Student: Which surface of the target does the binder cover? The target is a response regulatory domain-containing protein from Nostocales, and the binder is a nanobody, numbered sequentially along its chain.

Target: MSITWVGTILIIETPFNKLELISNYLGDRVYKIITATTARESLEIALEEKPNAIVIDVVMPGMSGFELCHFLKNYPIYQKVPIVICSIKNQENHYFWARKQGADACINKPYTPEELLSAIQSVEVFKHL

Starting binder: EVQLVESGGGVVQPGGSLRLSCAASGFTLRDYAMYWYRQAAGIERELIATIFQAGDTLYVDSVKGRFTISRDNSENTMYLQMNSLRAEDTGLYYCARIDYDAGEDLYWGQGTLVTVSS

Predicted structure:
């Protein structure tokens, strides 16, 4: 590898078996992928690894991605970390609620690794253009 | 109608304990994440803890290890056990639930006053 790009993305999503394609795609583009499946795990990882972006599935076992987004955006050191929420297609109210909870972008499932990266970059890149 | 009623506040010495209650009506408490906020005089409300639908809990650093959220689903009530209280814990304590129909709007209780002083 002649060029190394450093960026850490925390993905809070289930099931894990879909993450391999996303991890390979983003890894090829010099993103480090870290995963979590519970709210406690996600906060612990976010504090330790200091991710550059967080991706939250709206539907998770035992919690809503909106509720976790609300907590993270009210946690002082993570208020400014970009959050992308992934929701089910044709749920227009999910997009509205994602934005109301502080999400920086929202994408629909199913999504490709390209669509996910585009959403992440739209949050990070646009603030410098 | 969604209503939240906090109780259990009072005056306590440093190092003491209190247990706050949040009685919910108009919805089933275990179906929602529930939040505790506190407000010291002259300061905006700050989120301190949450319990999610499945029972997972998160705490901000200032209360972690000293405060514990629990709930009694048969009584439709959430609790905040506060141990090792400090002067800086003084304030109004509110329970809250997100109003999913209104986005960032929250249902709030009236608050219960906790005073930690000698």

Tutor: It covers a mostly helical face. Target A39, L43, M63, L68 and F71 form a hydrophobic patch, met chiefly by the binder's CDR2. Beside it lie polar E67 and H70, and CDR3 reaches toward target F66, K100 and Q101. All structures and binding outcomes here are computed, not measured. Each design modifies the template, meaning the best design so far.

Student: Which way does predicted affinity move with F52W and L58R in CDR2?

Tutor: Downward. In the template, F52 rests against target A39, M63, E67 and L68, and L58 against A39, R40, L43 and F71. The variant has no reliable pose. Extra bulk and a positive charge near target R40 could each hurt, but their effects can't be separated.

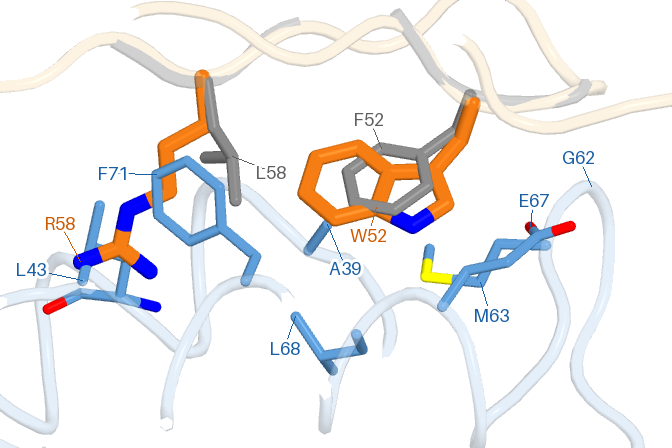
F52W and L58R overlaid on the template's pose near target A39, M63 and F71, with old side chains gray, new ones orange and target residues blue. Here and below, any dashes link polar atoms that lie close in one sampled model; the description keeps to bonds found in a majority of the models.

Student: Is the A54F variant predicted to bind worse than the template?

Tutor: Yes, worse. A54 in CDR2 sits against target G62, and their backbones share a hydrogen bond. The new contacts are uncertain, but a phenyl ring may be too large for such a close approach.

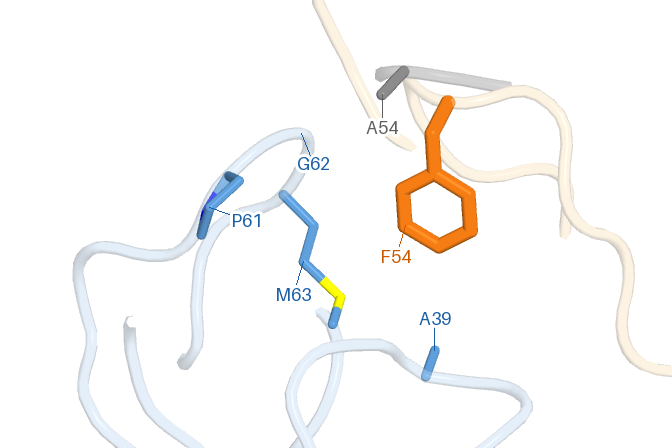
A54F beside target P61, G62 and M63.

Student: Does D56T leave predicted binding intact?

Tutor: No, it impairs it. D56 in CDR2 only grazes target T38, A39 and M63. Threonine removes the charge and branches near the backbone, but with no dependable pose, the contacts don't explain the loss.

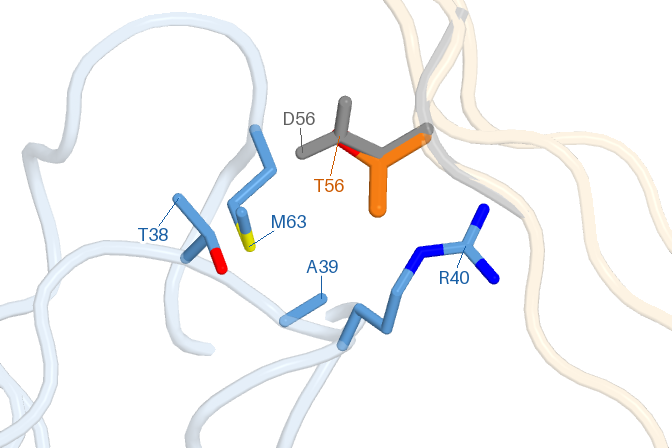
D56T overlaid on the template's pose near target T38, A39 and M63.

Student: Weaker or stronger in the predictions: the binder with Y35H?

Tutor: Weaker. Y35 in CDR1 lies against target H70 and hydrogen-bonds to the backbone of E67. Histidine can't be placed confidently, though its smaller, more polar ring may cover H70 less well.

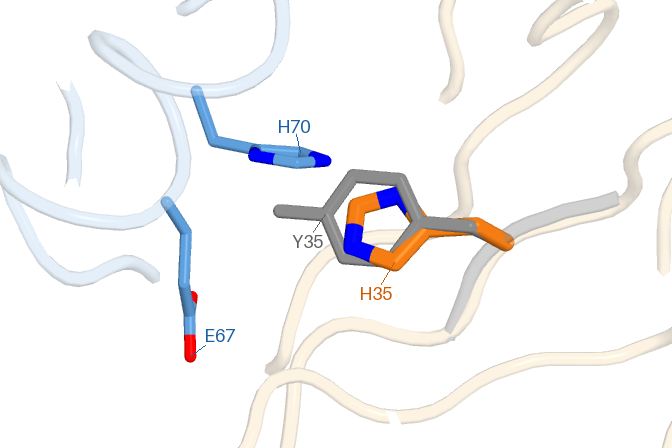
Y35H overlaid on the template's pose near target E67 and H70.

Student: Where does D101S take the computed affinity?

Tutor: Downward. D101 in CDR3 just brushes target W97, and serine's placement is unresolved. So faint a contact offers little explanation.

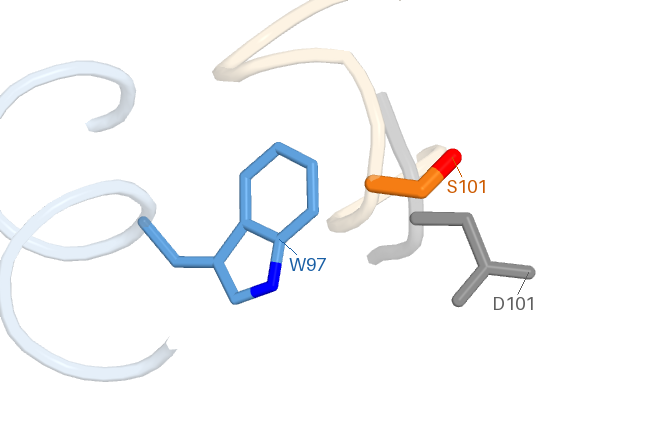
D101S overlaid on the template's pose near target W97.

Student: Is D101F expected to bind worse than the template?

Tutor: Yes. An aromatic ring could in principle stack on target W97, but no trustworthy pose supports that. Since small polar and large hydrophobic replacements both lose, the aspartate may matter for its charge or the loop's shape.

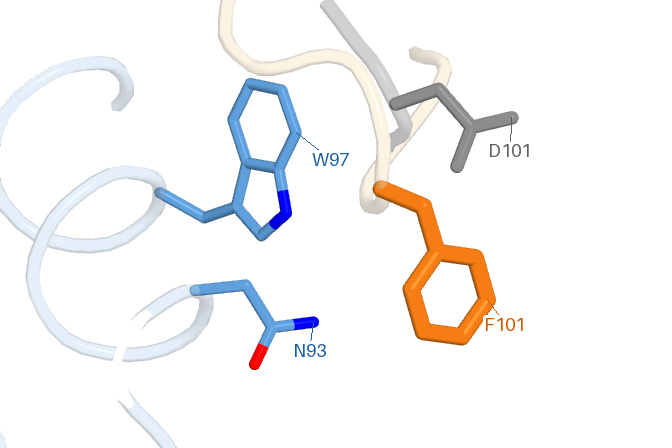
D101F overlaid on the template's pose near target N93 and W97.

Student: Does modelled binding hold up with T50W?

Tutor: No, it suffers. T50 in CDR2 touches target F71. The variant's arrangement is unclear, but tryptophan plausibly overfills a space that suits threonine.

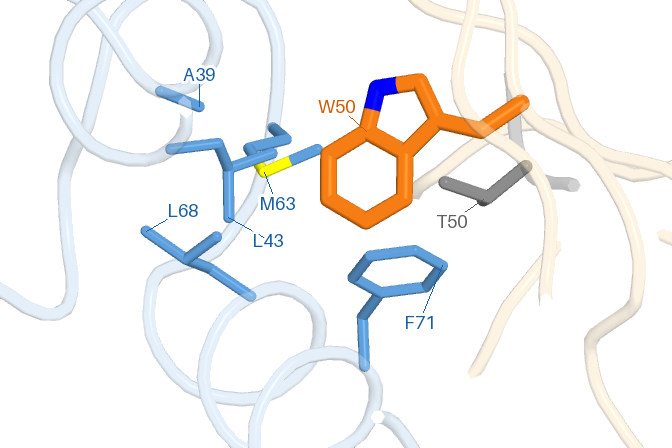
T50W beside target L43, L68 and F71.

Student: Is predicted binding weaker or stronger with Y100D?

Tutor: Weaker. Y100 in CDR3 leans on target F66 and hydrogen-bonds to E67. No convincing pose emerges, but aspartate lacks the ring and could be repelled by E67.

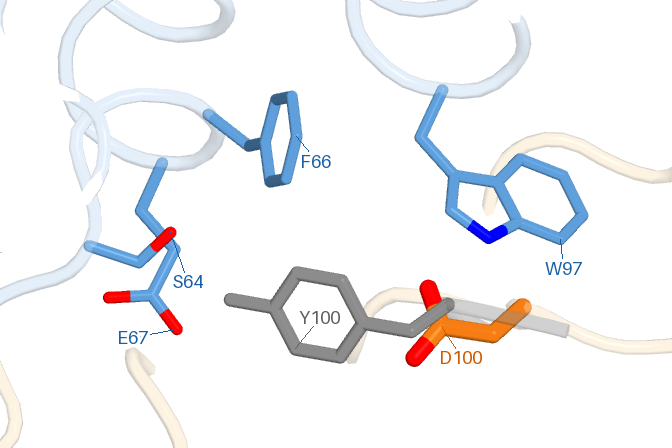
Y100D overlaid on the template's pose near target F66, E67 and W97.

Student: Which way does predicted affinity go with Y100H?

Tutor: Downward. Histidine keeps a ring and can donate a hydrogen bond, though its contacts here are unknown. It may be too short to engage both target F66 and E67 as tyrosine does.

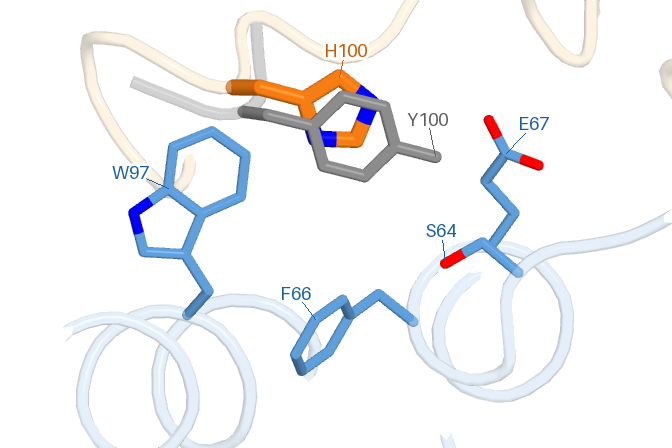
Y100H beside target F66, E67 and W97.

Student: Is the design with F52M and E104R a worse binder in the predictions?

Tutor: Yes, worse. Methionine replaces the rigid CDR2 ring on the hydrophobic patch with a flexible chain. E104 in CDR3 touches target K100, so arginine could bring like charges together. Without a firm pose or separate variants, neither mutation can take the blame.

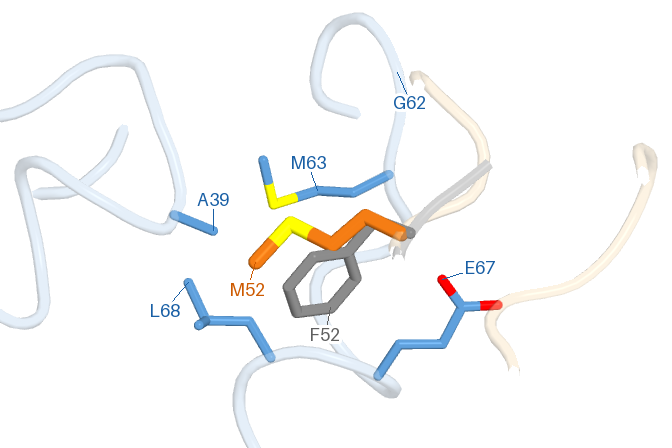
F52M overlaid on the template's pose near target A39, M63, E67 and L68.

Student: Does L58F preserve the computed binding?

Tutor: No, it weakens it. Binder L58 fits among target A39, R40, L43 and F71. Phenylalanine's position is uncertain, but it is hydrophobic too, which suggests that size and shape matter here.

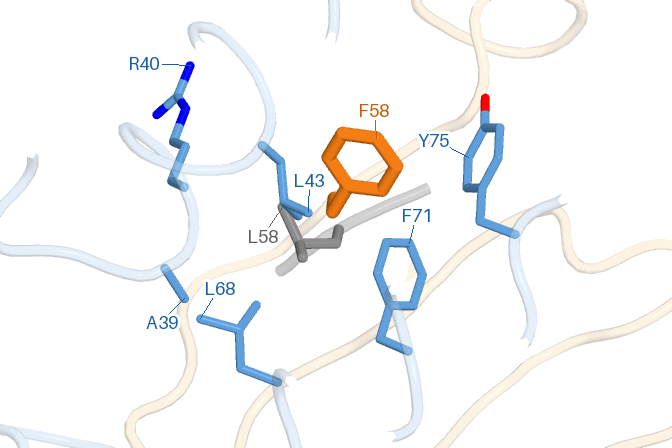
L58F beside target A39, R40, L43 and F71.

Student: With I98G and Y100D together, is expected binding weaker or stronger?

Tutor: Weaker. I98 in CDR3 contacts target E67, H70 and Q101, and glycine has no side chain to fill that space. The pose is unresolved, and Y100D already loses alone, so the cost of I98G is unknown.

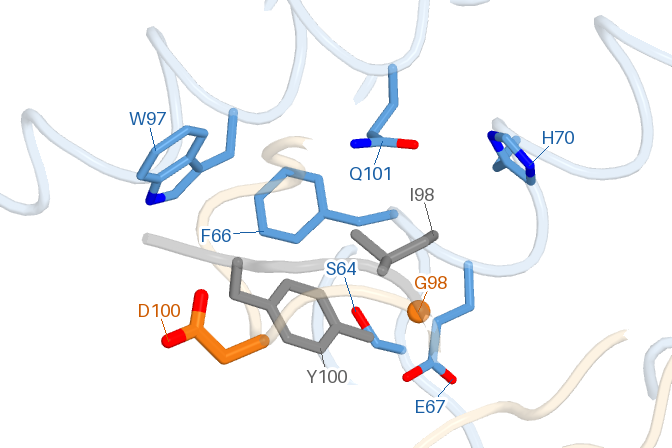
I98G and Y100D overlaid on the template's pose near target F66, E67, H70 and Q101.

Student: In which direction does Y35F move predicted affinity?

Tutor: Upward, and this design becomes the template. Removing the hydroxyl costs the hydrogen bond to the backbone of target E67, but the ring stays against H70, and binder Q53 gains a hydrogen bond to E67. Taken with Y35H, this suggests the position prefers a nonpolar ring. A buried hydrogen bond doesn't always repay the cost of taking a polar group out of water.

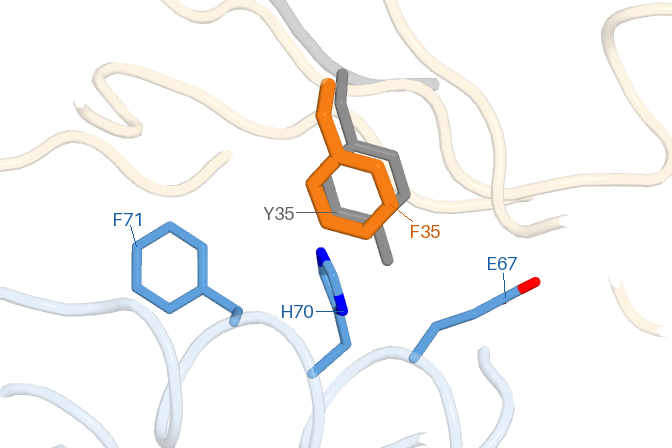
Y35F beside target E67, H70 and F71.

Student: Is the variant with R30S and D56E predicted to bind worse than this template?

Tutor: No, better, and both mutations are carried forward. Position 30 in CDR1 makes no lasting target contact before or after. D56 has none in this template either, whereas E56 rests on target A39 and hydrogen-bonds to the backbone of A39 and R40. Its extra methylene probably lets the carboxylate reach exposed amides at the start of that helix. Binder Q53 also picks up a backbone hydrogen bond with target G62, as seen in the starting design.

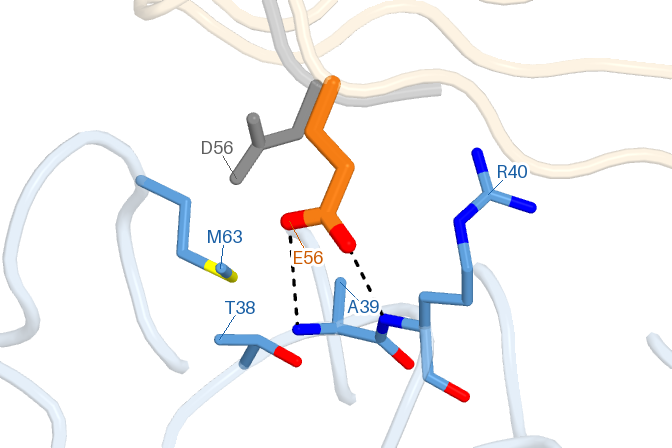
D56E beside target T38, A39 and R40.

Student: Does E56D leave modelled binding intact?

Tutor: No, it impairs it, so E56 stays. The shorter side chain loses its hold on target A39 and R40. Because binder S30 remains, this isolates the benefit of glutamate, apparently a matter of reach since the charge is the same. Whether R30S helps is still open.

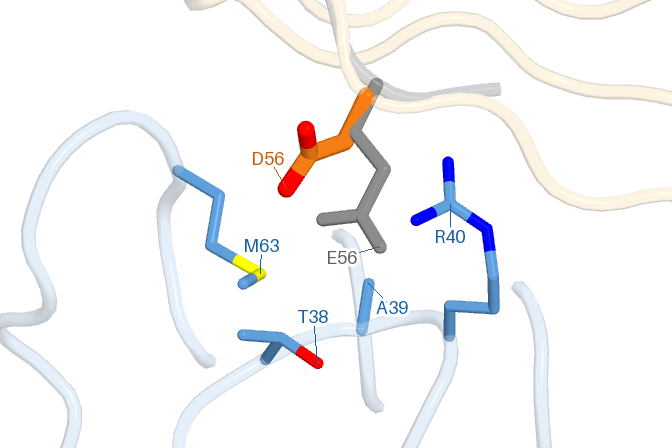
E56D beside target T38, A39 and R40.

Student: Weaker or stronger, as predicted: the binder with A33R?

Tutor: Far weaker. A33 in CDR1 nestles against target E67 and hydrogen-bonds to it through the binder's backbone. Arginine might seem a natural partner for glutamate, but no credible pose results. There is probably too little room, and crowding could break that backbone bond.

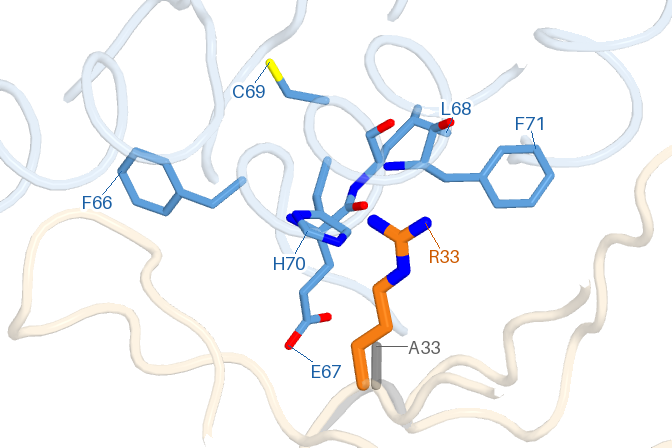
A33R overlaid on the template's pose near target F66, E67 and H70.

Student: Which way does computed affinity move with E104G?

Tutor: Upward, and the mutation is kept. In the current template, the backbone of E104 hydrogen-bonds to target K100; that of G104 bonds to Q101 instead. Glycine allows backbone angles that are difficult for glutamate or arginine, which may let CDR3 settle more comfortably.

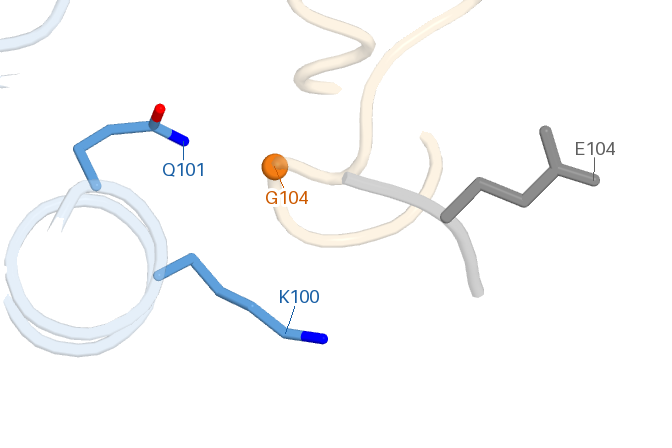
E104G near target K100 and Q101, with the previous binder overlaid on the new pose.

Student: Which design is best overall?

Tutor: The one carrying R30S, Y35F, D56E and E104G. It is predicted to bind far better than the start, with moderate confidence in the modelled interface.

Final binder: EVQLVESGGGVVQPGGSLRLSCAASGFTLSDYAMFWYRQAAGIERELIATIFQAGETLYVDSVKGRFTISRDNSENTMYLQMNSLRAEDTGLYYCARIDYDAGGDLYWGQGTLVTVSS

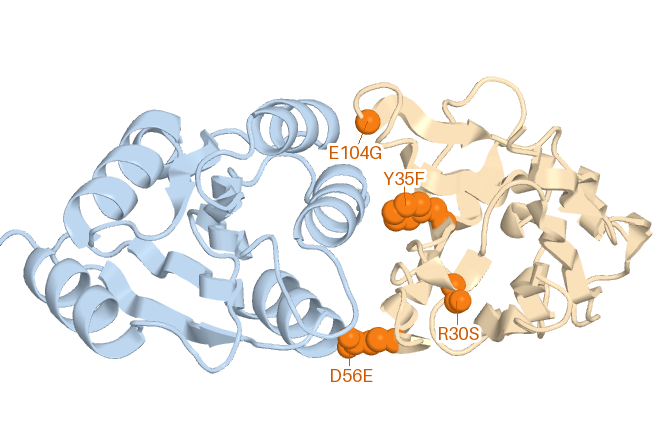
The whole final complex, with the target pale blue, the binder pale orange and side chains that differ from the start as orange spheres.

Student: What does this target want from a binder?

Tutor: On the hydrophobic patch, the predictions favor a close fit from CDR2: compact T50, aromatic F52 and aliphatic L58. At its edges, they favor small A54 against target G62, and an acid long enough, E56, to reach the backbone of target A39 and R40.

Around target E67 and H70, they favor small A33, a nonpolar ring at binder position 35 and tyrosine at 100, which hydrogen-bonds to E67 while touching target F66 and W97. Binder Y37, Q53, I98 and L106 complete this region, and framework L47 and V60 cover target F71, N74 and Y75, though none of these is varied alone. Further along CDR3, they favor keeping D101 and placing glycine at 104, next to D105, which forms a salt bridge with target K100 in the final model.

The predictions disfavor bulky replacements at binder positions 33, 50, 54 and 58, histidine at 35, and shorter side chains at 56 and 100.